The target is a DUF2147 domain-containing protein from Rhodomicrobium.

Target sequence: MKVFHLAAVAGLLIAGPAFAQPKSAAPKPAPAAPAAPAVPSVLGEWLVEDGTAQVRVVSCADGVWGIISWTKGEPGVDSKNPDPAKQTRSVLGMPILLGMKPSADKPGRFDGEVYNAEEGDNYISHISLSSPDVLRIEGCVLGGWICGGQDWTRVNTPPQKGALTDQAVCSELPR

Starting nanobody, numbered sequentially along the chain: QVQLQESGGGLVQPGGSLRLSCAASGTLFSLSLMGWYRQAPGKERELVASINRDGRTYYAESVEGRFTISRDNVKNTLYLQMNSLKPEDTAMYYCRDTIFGSWGQGTQVTVSS

All structures and effects on binding described here are computed, not measured.

Problem: What does T98S do in the binder's CDR3?

Solution: It is predicted to be strongly deleterious. Thr98 makes a backbone hydrogen bond to target Tyr123 and rests against target Val141, whereas the serine variant cannot be placed reliably. Serine lacks threonine's methyl group, so some nonpolar bulk may be needed here.

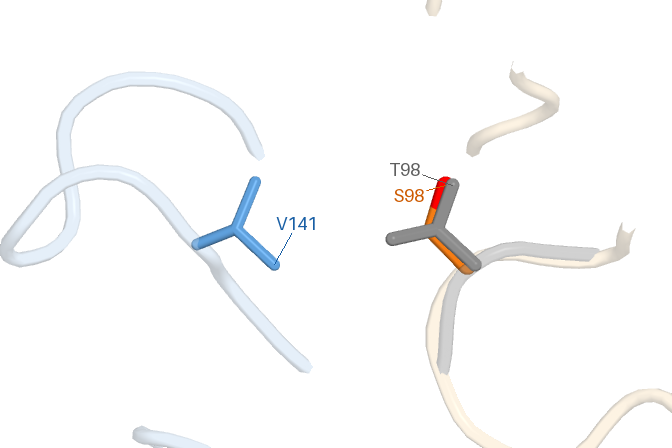
T98S overlaid on the starting pose near Val141, with the old side chain gray, the new one orange and the target blue. Here and below, any dashes link polar atoms that lie close in one sampled model; a bond that most other predictions lack is treated as absent in the text.

Problem: How do R56K and T57I fare together in CDR2?

Solution: The pair is predicted to be beneficial, and this design becomes the parent for the next step. Lys56 keeps arginine's packing and hydrogen bond with target Trp145 and also reaches target Ile146. Residue 57 only grazes those two, before and after. The added packing may help, but this step cannot separate the replacements.

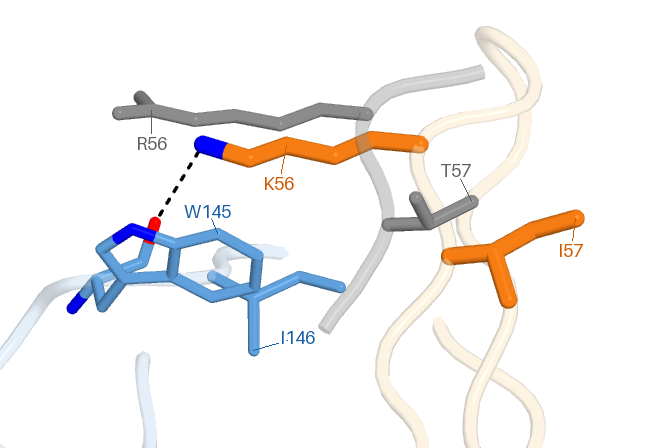
R56K and T57I beside target Trp145 and Ile146.

Problem: What follows from I99F in CDR3?

Solution: A strongly deleterious effect is predicted. Ile99 lies against target Tyr123, Gly139 and Cys140, with a backbone hydrogen bond to target Asn116. Phenylalanine leaves no convincing complex, perhaps because its ring does not fit this space.

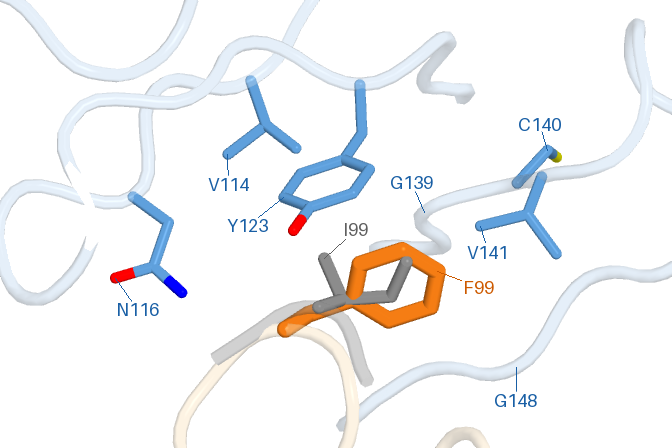
I99F among target Asn116, Tyr123, Gly139 and Cys140.

Problem: What is the effect of T98L?

Solution: It is predicted to be strongly beneficial and is carried forward. Leu98 keeps the backbone bond to target Tyr123 but loses the contact with target Val141. Elsewhere, binder Thr27 now meets target Asp50, and binder Leu31 meets target Gln150 and Asp151. The nanobody may sit a little differently, since the local contacts do not explain the gain.

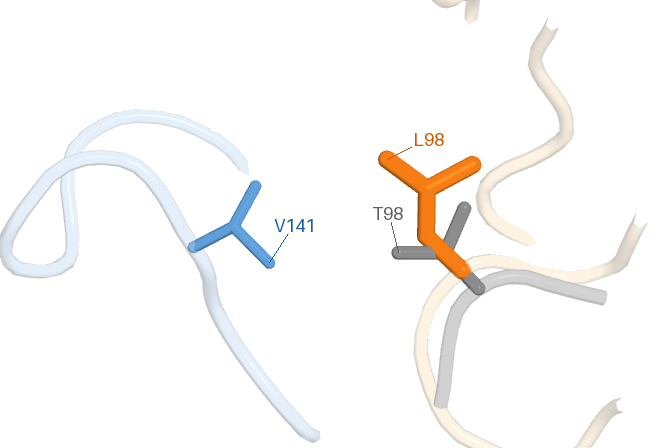
T98L next to target Val141.

Problem: What happens with L31Q in CDR1 and R53F in CDR2?

Solution: Together they are predicted to be strongly deleterious. Leu31 pairs its backbone with target Gly149 and leans on target Gln150 and Asp151, while Gln31 merely brushes Gly149. Phe53 removes a positive charge near target Arg136 but makes little contact, and binder Lys56 loses its hydrogen bond. These losses seem to outweigh any relief of repulsion, though either replacement could be responsible.

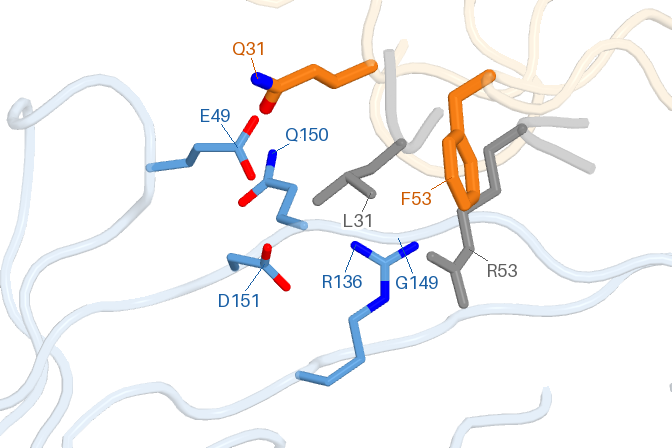
L31Q and R53F near target Arg136, Gly149, Gln150 and Asp151.

Problem: How does the parent respond to L33A and K56R?

Solution: The combination is predicted to be highly deleterious. In the parent, Leu33 of CDR1 covers target Ile146 and Cys147, but the variant has no dependable binding mode. Arg56 was compatible with the starting complex, so suspicion falls on the hydrophobic surface lost with alanine.

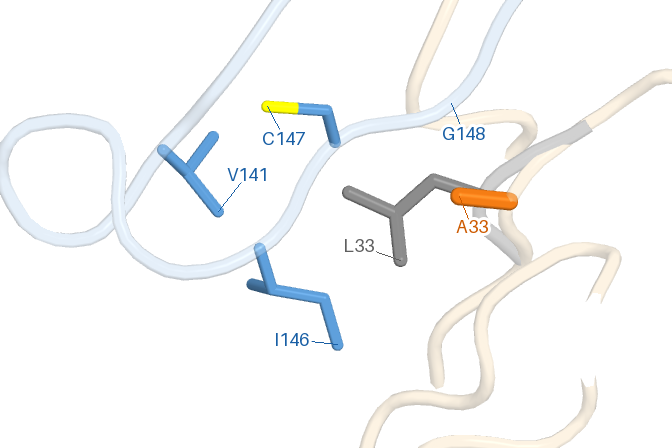
L33A overlaid on the parent's pose, by target Val141, Ile146, Cys147 and Gly148.

Problem: What comes of N52V in CDR2 with F100I in CDR3?

Solution: This step is predicted to be strongly deleterious. Asn52 touches target Ile146 and hydrogen-bonds to the backbone of target Cys147, while Phe100 lies over target Ile137, Gly149 and Gln150. The variant cannot be positioned with confidence. Valine's side chain cannot hydrogen-bond and isoleucine lacks a flat ring, and either loss could matter.

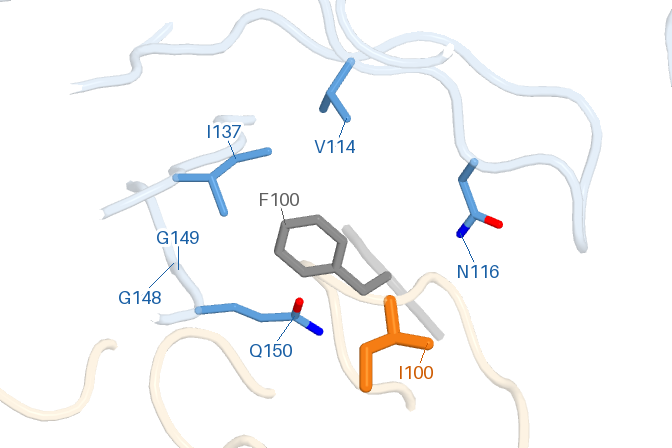
F100I overlaid on the parent's pose, near target Ile137, Gly149 and Gln150.

Problem: What do N52Y and F100Q do at the same positions?

Solution: They are predicted to be strongly deleterious too. Again no credible complex emerges. Tyrosine may be too large for asparagine's place by the target backbone, and glutamine puts a polar group where the ring lay. Their separate effects are unknown.

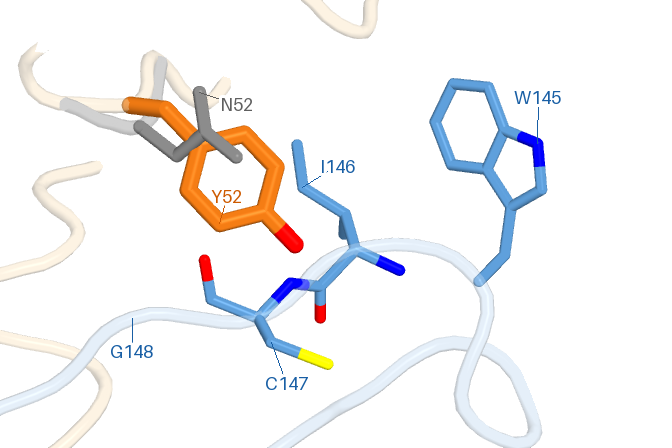
N52Y overlaid on the parent's pose, beside target Trp145 to Gly148.

Problem: How does L31R fare in CDR1?

Solution: The replacement is predicted to be beneficial and joins the parent. Arg31 preserves the backbone pairing with target Gly149 and adds salt bridges to target Glu49 and Asp151. A long, positive side chain appears to suit this acidic patch. Binder Leu98 also gains contact with target Val141, while binder Thr27 leaves target Asp50.

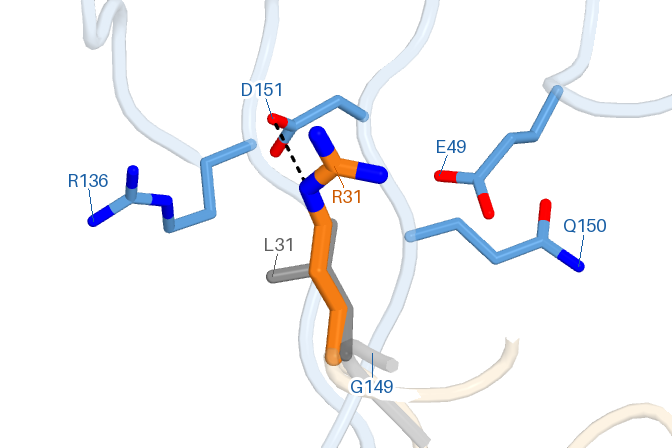
L31R with target Glu49, Gly149 and Asp151.

Problem: What does the reversal L98T do in this parent?

Solution: It is predicted to be neutral, so Leu98 stays. Threonine keeps the backbone bond to target Tyr123 and gives up packing against target Val141. Leucine's earlier advantage seems to depend on context, and may matter less once Arg31 anchors CDR1.

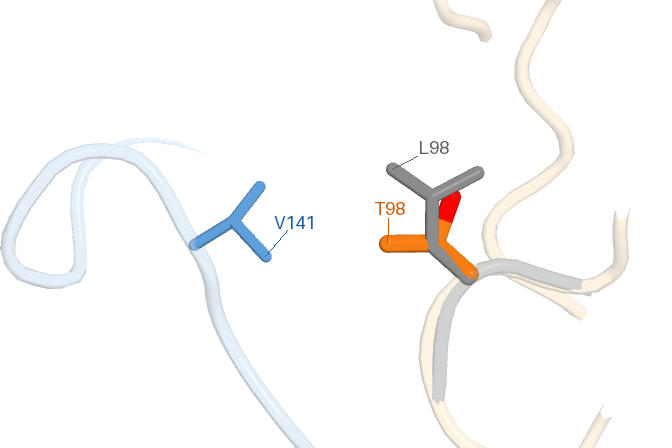
L98T next to target Val141.

Problem: What results from R53K in CDR2 and S102T in CDR3?

Solution: The prediction is neutral, and neither is kept. Lys53 rests against target Arg136 without arginine's close approach of like charges, but binder Arg31 now comes near that same charge. Thr102 loses serine's contact with target Glu119 and only skims target Glu118. These shifts may be minor or may cancel.

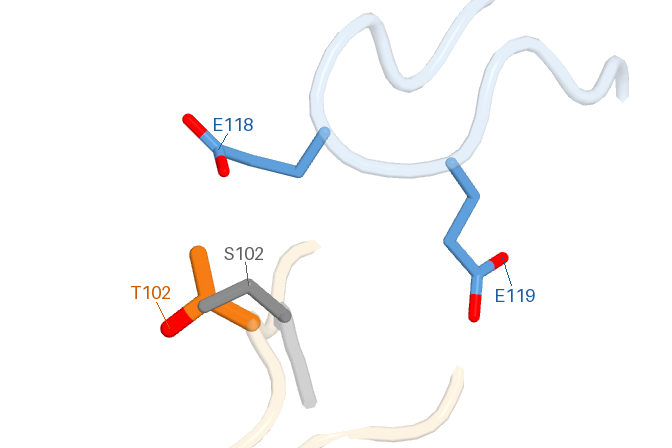
S102T near target Glu118 and Glu119.

Problem: What is the effect of Y58F in CDR2 with I99L in CDR3?

Solution: The pair is predicted to be strongly deleterious. Phe58 retains contact with target Leu142 but not Trp145. Leu99 trades target Cys140 for Gly148, and nearby hydrogen bonds disappear: from binder Arg96 and Leu98 to target Tyr123, and from binder Gly101 to target Asn116. Isoleucine's shape may hold CDR3 in register, although Y58F could share the blame.

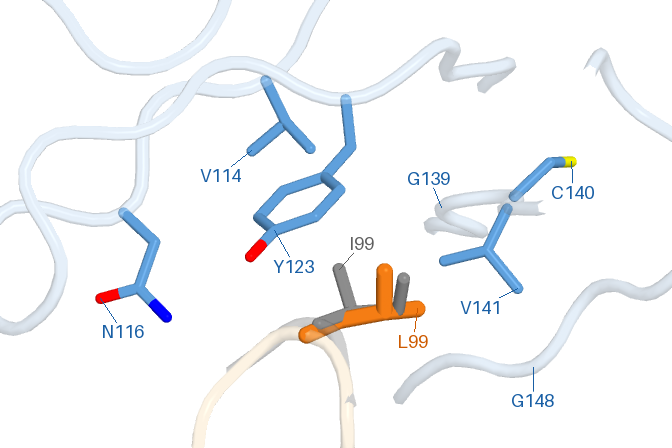
I99L among target Asn116, Tyr123, Gly139, Cys140 and Gly148.

Problem: What does N52L do by itself?

Solution: A large deleterious effect is predicted. Leucine cannot make asparagine's hydrogen bond to the backbone of target Cys147 and hardly meets the target. Binder Arg31 also loses its links to target Glu49 and Gly149. With the valine and tyrosine variants, this suggests that position 52 needs a compact polar side chain.

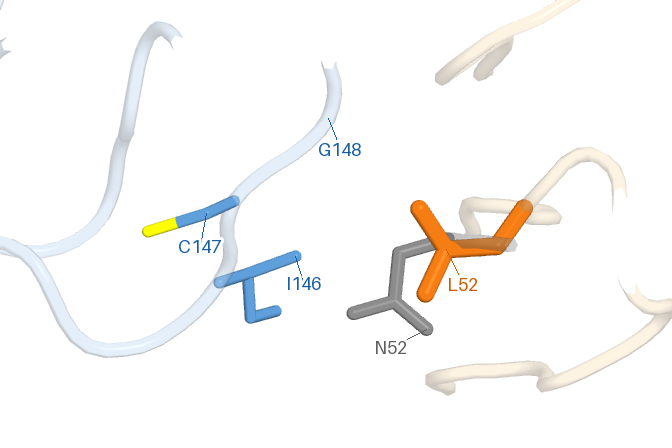
N52L beside target Ile146, Cys147 and Gly148.

Problem: How do F100L and S102H fare in CDR3?

Solution: They are predicted to be highly deleterious. Leu100 makes only glancing contacts in place of the ring's packing, His102 scarcely reaches target Glu119, and binder Arg96 loses its bond to target Tyr123. Every variant lacking Phe100 does poorly, which points to the ring, but each carries a second replacement.

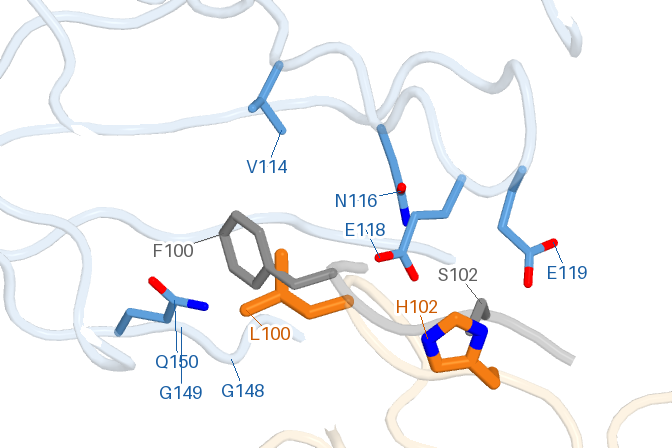
F100L and S102H near target Asn116, Glu118, Glu119 and Gln150.

Problem: What happens with K56R alone?

Solution: It is predicted to be neutral, and the parent keeps Lys56. Both residues hydrogen-bond to the backbone of target Trp145 and lie against target Trp145 and Ile146. Although the background has changed, this supports L33A as the cause of that earlier pair's loss, and hints that T57I contributed to the gain alongside R56K.

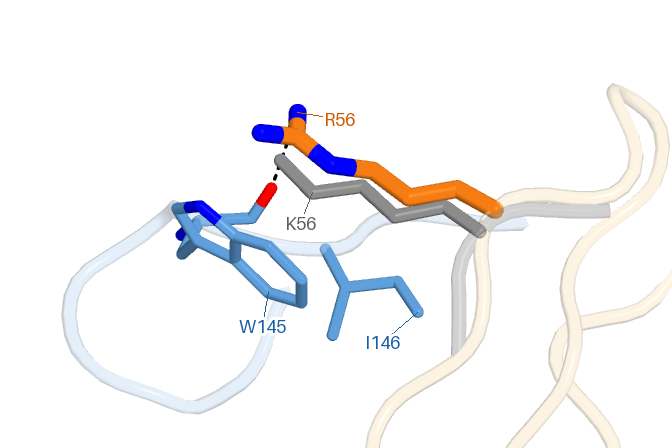
K56R beside target Trp145 and Ile146.

The best design carries L31R, R56K, T57I and T98L. Together they are predicted to be strongly beneficial relative to the start, and the interface is modelled with confidence.

Final sequence: QVQLQESGGGLVQPGGSLRLSCAASGTLFSRSLMGWYRQAPGKERELVASINRDGKIYYAESVEGRFTISRDNVKNTLYLQMNSLKPEDTAMYYCRDLIFGSWGQGTQVTVSS

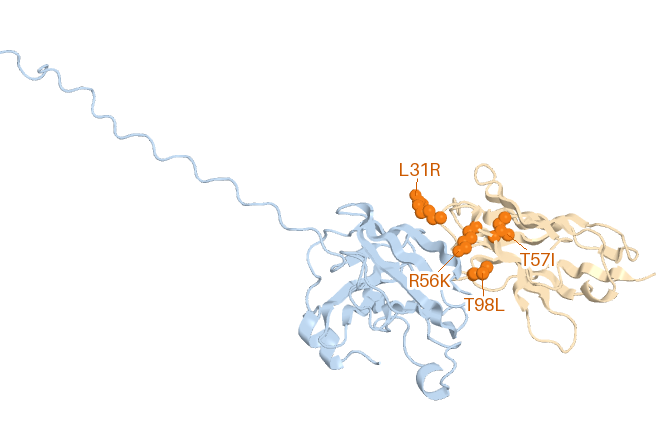
The final complex, with the target pale blue, the binder pale orange and the side chains that differ from the start as orange spheres.

The predictions favor a binder that hydrogen-bonds to the target's backbone at Trp145, Cys147 and Gly149. On the binder, that means lysine or arginine at 56, asparagine at 52 and the backbone of 31, where arginine also reaches target Glu49 and Asp151. Packing appears to rest on hydrophobic Leu33, branched Ile99 and aromatic Phe100, with Ile57 and Tyr58 also worth keeping, while CDR3 holds its hydrogen bonds to target Asn116 and Tyr123. Binder position 98 favors leucine, though threonine does as well alongside Arg31.

The predictions disfavor serine at 98, phenylalanine at 99 and leucine at 52. Less certainly, because the evidence comes from paired replacements, they also argue against shrinking Leu33, exchanging Ile99 for leucine or removing the ring of Phe100.